# A minibinder against a Bacillales spore coat protein

The starting design is a 76-residue minibinder modelled against a spore coat protein from Bacillales, possibly a single domain of it. All structures and binding effects described here are predictions, and none has been measured.

Target sequence: MSSNKEESEHVLCGALVELKSFQDLLKDSPTKYFGNLLAKIVGTDTIPFFLITKTGDLLSLIDTDECFETNYFRVESIDREKCCTTISLLRPLDIEGNLCNSLCDVVRLEKSPTCKVVDLSSVCAIQPLDTKLLTRKIIIEPKW

Starting design: GYVAVFRDPRERLEAVMEEYPGVRLELAEEDGEPVLKIRLKEDDLEPILLMARFLRFMGEEVTVKDKETGEIIDSN

Structure prediction before any mutation:
């Protein structure tokens, strides 16, 4: 019973570690082409994601200081041994730059300084956000 | 700053080419399907394959081709 819960947490923890490693490539690429260029092509230095609770809902967290609620997160750090994840809250904005709660109206995500520690025991899935920004086949031709 | 923008990438791609003159980005069509061609002067394949792997992680279909021969070096 508790072993099934612990196995699920290990899978989720591993997925977040992998997500963080890809996100870090946007900041610390060892080449002139990967770190800065890739971030600019995709338009972000963040891989935003949803957390889906065991009831099937998107996890929603509130920043009472800046008065917003969000489902959109950025991974900041993971304690792999404890499976504790620090996330930052992202501000969902519509085309006019206003906070919006409708998924269909969100056109931008803005970083906030607000971080939360999340216990993955209440989470059943992690859903990286499909950016749709490059929803095309991509052909890379080196030696141009 | 913003972390994600759900818009047409054309303006962003043009800005990238202005900043990176060794990069050409082209919105094109192959076999009736829209494609994005990324042409790089880089001849070391290791960083290119890492870029492809990252884009596939983001959900993109990516092919790395030798421009001169048309040979597929790497694909999904």

The binder's strands 2 and 3 flank the target's C-terminal stretch, Lys137 to Trp144, and pair with it through backbone hydrogen bonds. Binder helix 2 lies against a hydrophobic surface that includes target Leu19, Phe22, Phe34 and Leu38, while helix 1 meets target Lys40. The binder's N-terminal loop runs along target Val107 to Leu109.

## Helix 2 and strand 1

Trial 1. Under P47R+F57I+K67N, predicted binding is far worse than for the starting design. Originally, binder Pro47 rests on target Thr31, binder Phe57 on target Leu19, Phe22 and Ile47, and binder Lys67 on target Glu141 and Trp144. The variant cannot be placed reliably, and no single edit can be blamed.

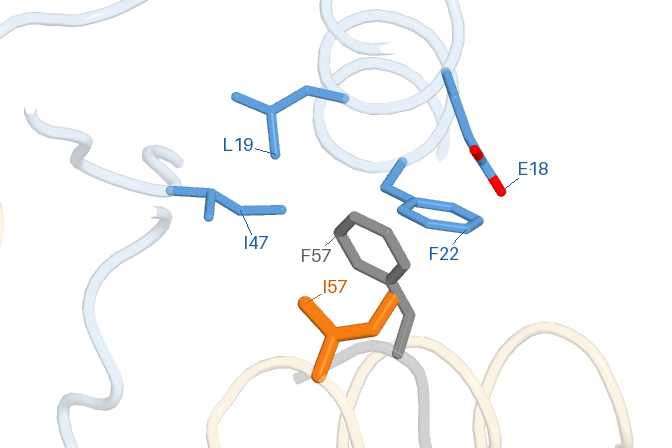
F57I near target Glu18, Leu19, Phe22 and Ile47, with the old side chain gray, the new one orange and target residues blue. Dashes in these pictures mark polar contacts in a single prediction; only those that persist from model to model count as bonds in the text.

Trial 2. With R53A in place, the binder is predicted to bind worse. Binder Arg53 only grazes target Phe22, and alanine makes no lasting contact. Elsewhere, binder Phe6 loses target Leu129. These small changes do not readily explain the result.

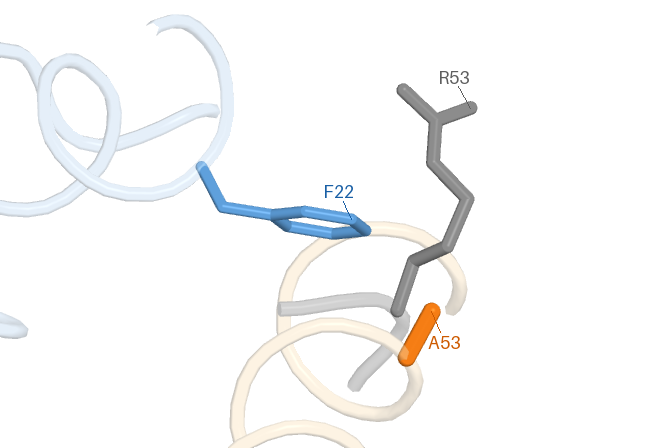
R53A beside target Phe22.

Trial 3. Taken alone, V23W is expected to bind far less tightly than the best design so far. Binder Val23, in strand 1, sits against target Leu37. The variant has no dependable pose, possibly because a bulky indole cannot fit the space that valine fills.

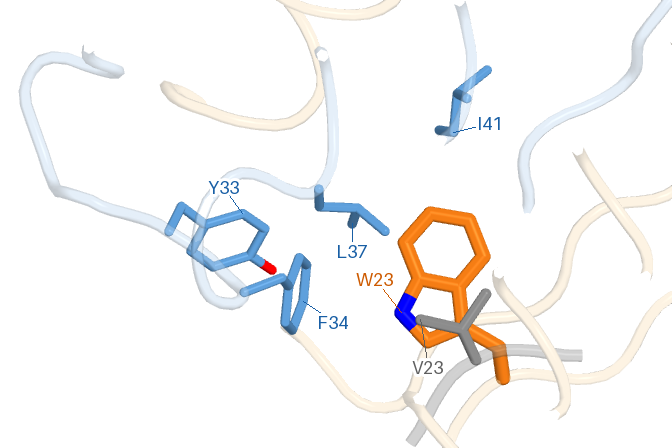
V23W with target Tyr33, Phe34, Leu37 and Ile41.

## The N-terminal loop and accompanying sites

Trial 4. Y2I+P9Y impairs modelled binding. Before the edits, binder Tyr2 lies on target Arg108, and binder Pro9, in helix 1, brushes target Leu133 and Arg136. The variant's placement is uncertain, so its contacts offer no explanation.

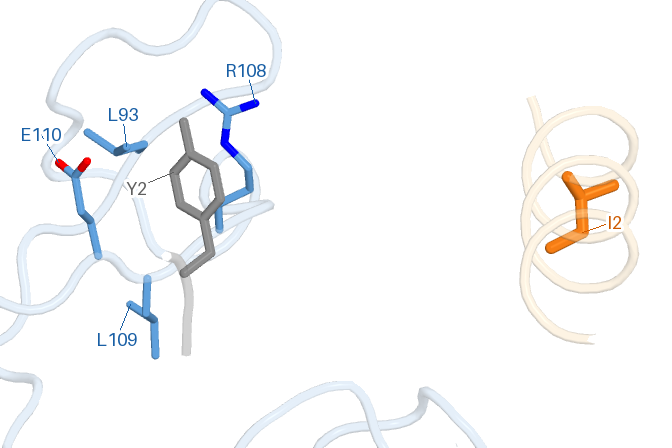
Y2I, laid onto the earlier design's pose, with target Leu93, Arg108, Leu109 and Glu110.

Trial 5. The read on A4L+M58R+E61A is a large loss in predicted affinity. Binder Ala4 pairs with target Leu109, binder Met58 touches target Ile47, and binder Glu61 lies along target Lys137 and Ile138. No trustworthy pose emerges afterward. Putting a charged arginine against a hydrophobic surface is one plausible cause, though it is not tested separately.

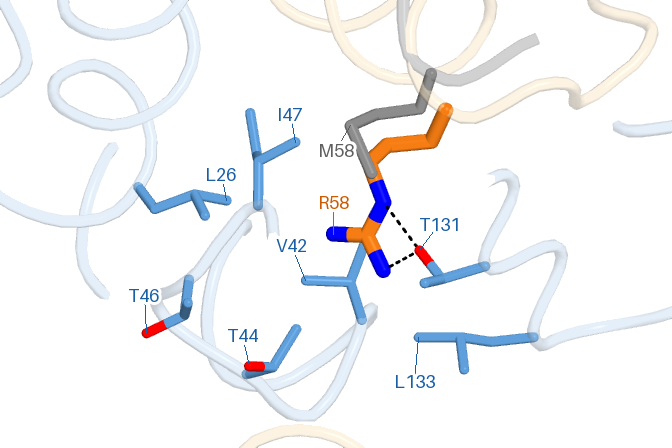
M58R with target Leu26, Val42, Ile47 and Leu133.

Trial 6. Under Y2L+R39Y, computed binding is worse. Binder Leu2 only skims target Arg108, on which the tyrosine rested, and binder Ala4 loses its backbone hydrogen bond to target Leu109. In strand 2, binder Tyr39 still touches target Glu141 but lacks arginine's salt bridge to it and its contact with target Trp144. Either edit could be responsible, and the starting design remains the best design so far.

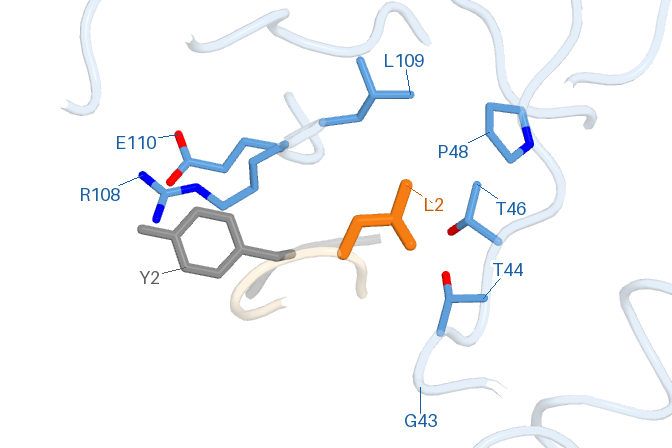
Y2L with target Thr44, Arg108, Leu109 and Glu110.

## Helix 2 and the loop that follows

Trial 7. With E30R+L55F in place, the binder is predicted to bind better, and both edits are carried forward. Binder Leu55 reaches only target Ile138, whereas phenylalanine also reaches target Leu38, Val42 and Leu134. The larger ring plausibly fills a hydrophobic gap between the target's helix and its C-terminal stretch. Binder position 30 goes from a glancing contact with target Ile139 to no stable one. The contacts point to L55F, although the trial does not separate the edits.

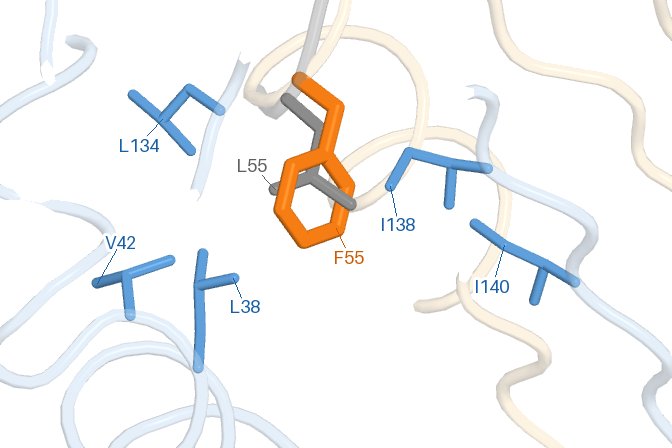
L55F among target Leu38, Val42, Leu134, Ile138 and Ile140.

Trial 8. The G1Y+F57L+T63I variant is expected to bind far less tightly than the best design so far. At binder position 57, leucine keeps target Leu19 and Phe22 but loses target Glu18 and Ile47, which suggests that the ring's reach matters. Binder Tyr1, like the glycine, hardly engages the target, and its neighbor Tyr2 loses a hydrogen bond to target Arg108. Binder Ile63 preserves the strand pairing and adds contact with target Lys137. Each edit's share is unknown.

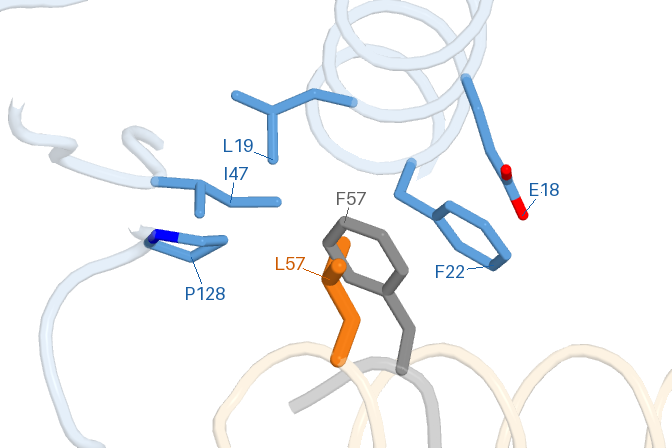
F57L with target Glu18, Leu19, Phe22, Ile47 and Pro128.

Trial 9. R30E+R39I+E60Y improves modelled binding, and all three edits are carried forward. Binder Glu60 hydrogen-bonds to the target's backbone but sits near the like charge of target Asp130. Tyrosine removes that charge, hydrogen-bonds to target Thr131 and lies against target Leu133, Thr135, Arg136 and Ile138. The restored binder Glu30 touches target Ile139, while binder Ile39 gives up the salt bridge to target Glu141 and the contact with target Trp144. A net gain need not mean that every edit helps.

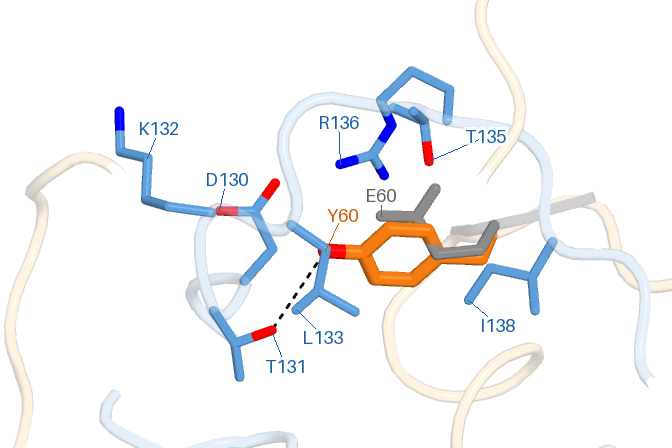
E60Y with target Asp130, Thr131, Leu133, Thr135, Arg136 and Ile138.

Trial 10. For Y20F+Y60E, the prediction is a loss in affinity. Without its hydroxyl, binder residue 20 keeps target Leu37 but trades target Phe34 and Lys40 for Tyr33. Binder Glu60 retains only target Ile138 from the tyrosine's partners. Either change could contribute.

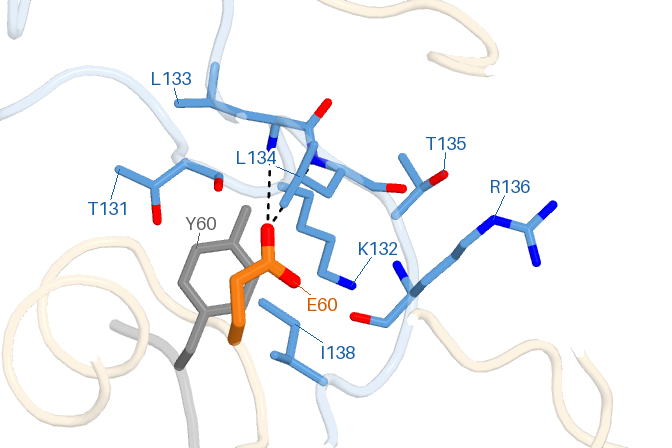
Y60E with target Thr131, Leu133, Thr135, Arg136 and Ile138.

## The paired strands and adjoining loops

Trial 11. Under K37S+I38T, predicted binding is far worse. Binder Lys37 lies on target Ile139, and binder Ile38 nestles among target Ile41, Ile138 and Ile140 while its backbone pairs with the target strand. The variant has no reliable pose. Small polar side chains probably remove packing that supports this pairing.

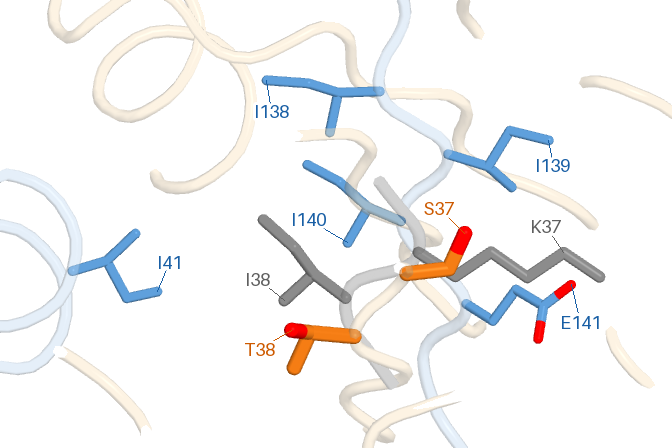
K37S+I38T, laid onto the earlier design's pose, with target Ile41 and Ile138 to Glu141.

Trial 12. With only Y60E in place, the binder is predicted to bind worse. The hydrogen bond to target Thr131 disappears, along with the contacts to target Leu133, Thr135 and Arg136, and the binder's N-terminal loop loses some of its hold. This isolates position 60: tyrosine is favored over glutamate, plausibly because a neutral ring covers this target loop better than a charged group does.

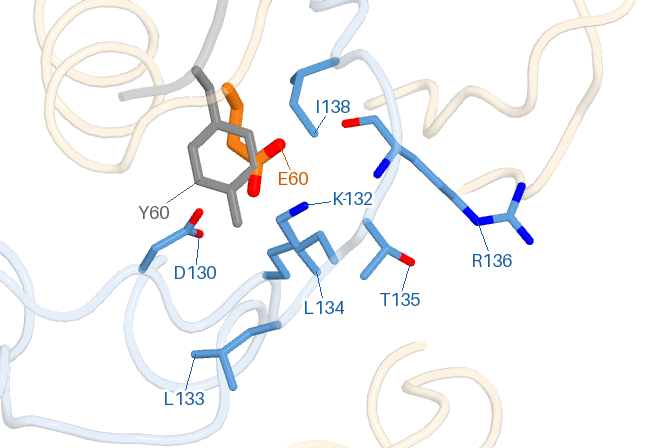
Y60E with target Asp130, Leu133, Thr135, Arg136 and Ile138.

Trial 13. The K37R+V64Y variant is expected to bind far less tightly than the best design so far. Binder residue 37 exchanges packing against target Ile139 for a salt bridge with target Glu141. Binder residue 64 keeps target Pro142 and gains target Ile140, which binder Ile38 loses. The tyrosine may crowd the existing packing, and the new salt bridge is not enough to rescue the pair.

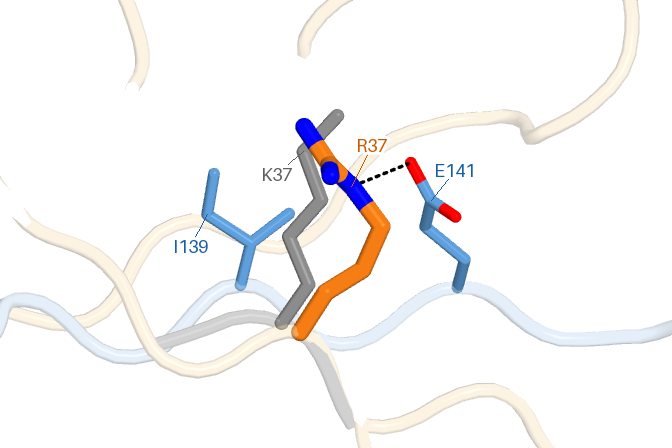
K37R with target Ile139 and Glu141.

Trial 14. L27F+L36N+K41M severely impairs modelled binding. Beforehand, binder Leu27 touches target Leu134, and binder Lys41 brushes target Phe34. Binder Leu36 meets target Leu133 while pairing with target Lys137 and Ile139. The variant cannot be positioned with confidence. A polar asparagine at a hydrophobic strand position is a reasonable suspect, but it is not isolated.

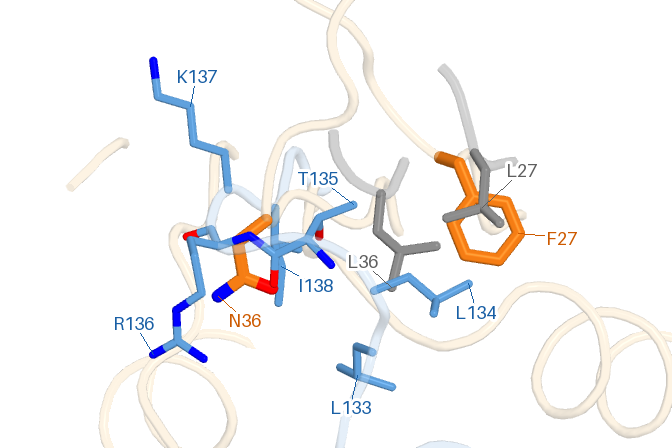
L27F+L36N, laid onto the earlier design's pose, with target Leu133 to Ile138.

## The two helices

Trial 15. The read on R10P is a large drop in predicted affinity. Binder Arg10 leans on target Leu134, whereas proline holds no steady contact. Proline also lacks a backbone NH and may distort helix 1, which would fit the nearby binder Phe6 and Arg12 losing target Lys132 and Val42, respectively.

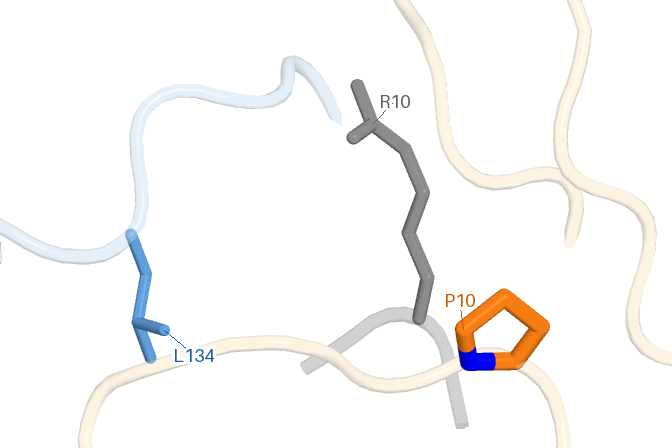
R10P beside target Leu134.

Trial 16. Under F6L+F55L, computed binding is far worse. Binder Phe6 lies against target Val107, Leu109 and Lys132 and pairs with the Val107 backbone, and leucine keeps none of this. Binder residue 55 loses target Leu38, Val42 and Leu133, retaining only Ile138. Leucine appears too small at both sites, though the effects cannot be separated.

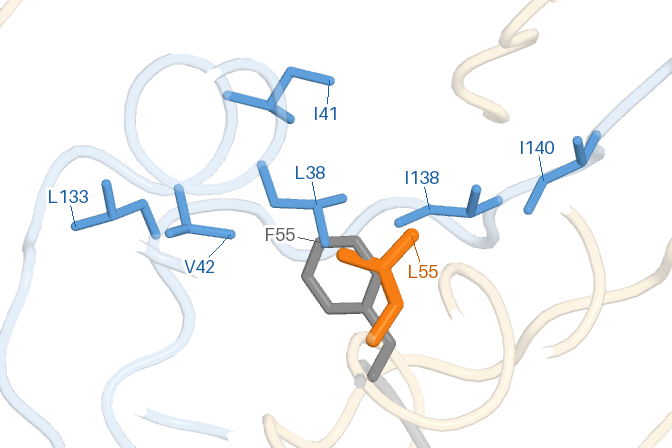
F55L with target Leu38, Val42, Leu133 and Ile138.

Trial 17. With E19Q+F57I+K67L in place, the binder is predicted to bind far worse. Binder Glu19 forms a salt bridge with target Lys40 that neutral glutamine cannot make. Binder Phe57 covers target Glu18, Leu19, Phe22 and Pro128, and binder Lys67 touches target Glu141. The new pose is too uncertain to interpret. Again a replacement of binder Phe57 accompanies a large loss, and again other edits come with it.

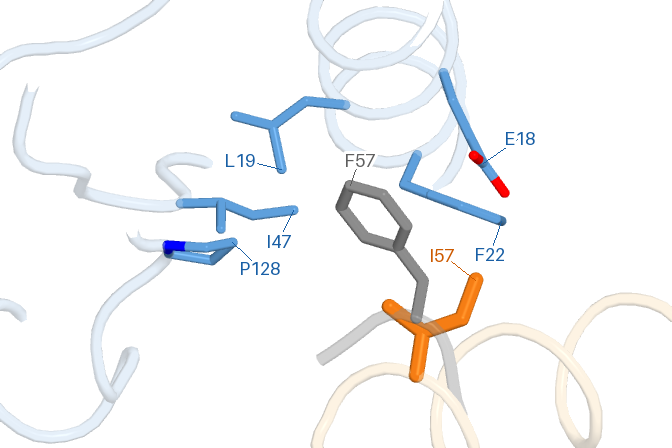
F57I with target Glu18, Leu19, Phe22, Ile47 and Pro128.

## Strand 2 at the target's C-terminus

Trial 18. I39R improves modelled binding and is carried forward. Binder Ile39 merely touches target Glu141, while arginine restores the salt bridge to it and the contact with target Trp144. Binder Arg24 also regains that tryptophan. A long, positive side chain seems well suited to neighboring acidic and aromatic residues, and the gain in trial 9 probably comes despite R39I.

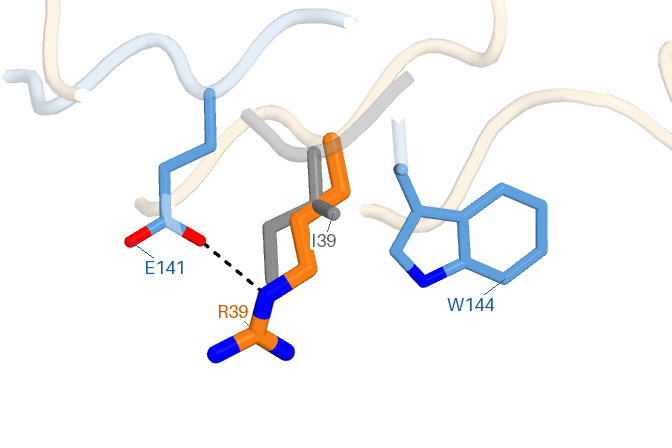
I39R with target Glu141 and Trp144.

Trial 19. The Y2L+L40P+F55L variant is expected to bind far less tightly than the best design so far. Binder Tyr2 has only glancing contacts at this stage, while binder Phe55 sits against target Leu38, Val42 and Ile138. Binder Leu40 touches target Phe34 and makes backbone hydrogen bonds to target Glu141, Lys143 and Trp144. No dependable pose results. Proline cannot donate a backbone hydrogen bond and plausibly disrupts the pairing, and the smaller residue 55 may add to the cost.

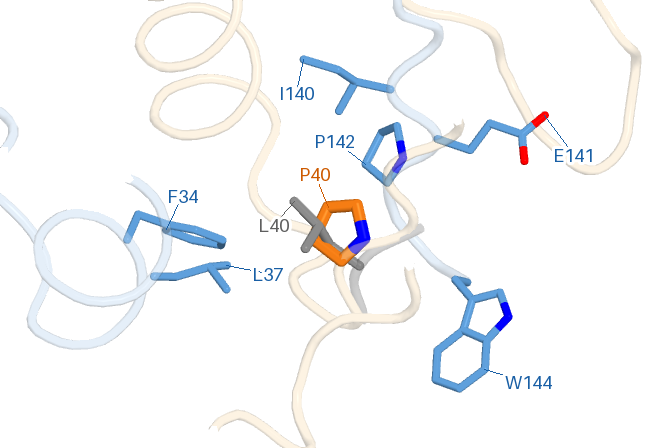
L40P, laid onto the earlier design's pose, with target Phe34, Leu37, Glu141 and Trp144.

## The whole interface

The best design overall comes from trial 18. It differs from the start by L55F+E60Y and is predicted to bind far better, with a confidently modelled interface.

Final design: GYVAVFRDPRERLEAVMEEYPGVRLELAEEDGEPVLKIRLKEDDLEPILLMARFFRFMGYEVTVKDKETGEIIDSN

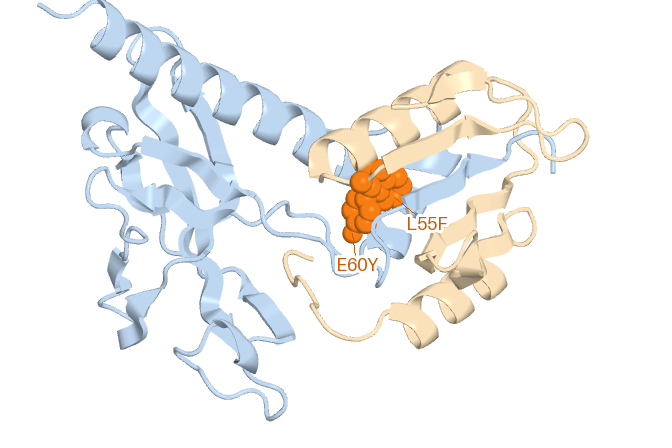
The final complex, with the target pale blue, the binder pale orange and side chains that differ from the start as orange spheres.

The predictions favor a binder that pairs with both edges of the target's C-terminal strand, through binder residues 36, 38 and 40 on one side and 61, 63 and 65 on the other. Single edits give the clearest support to binder Tyr60, a neutral aromatic against the target loop from Thr131 to Arg136, and to binder Arg39, a long cation beside target Glu141 and Trp144.

Combined edits give less direct support to phenylalanine at binder positions 6, 55 and 57, facing target Val107 and Leu109, Leu38 and Val42, and Leu19 and Phe22, respectively. They likewise favor keeping binder Leu36, Ile38, Leu40 and Met58 hydrophobic.

The predictions disfavor tryptophan at binder position 23, proline at 10 and, for unclear reasons, alanine at 53. With less certainty about the edit responsible, they also argue against shrinking those phenylalanines, crowding the paired strands, or putting proline or small polar residues into strand 2.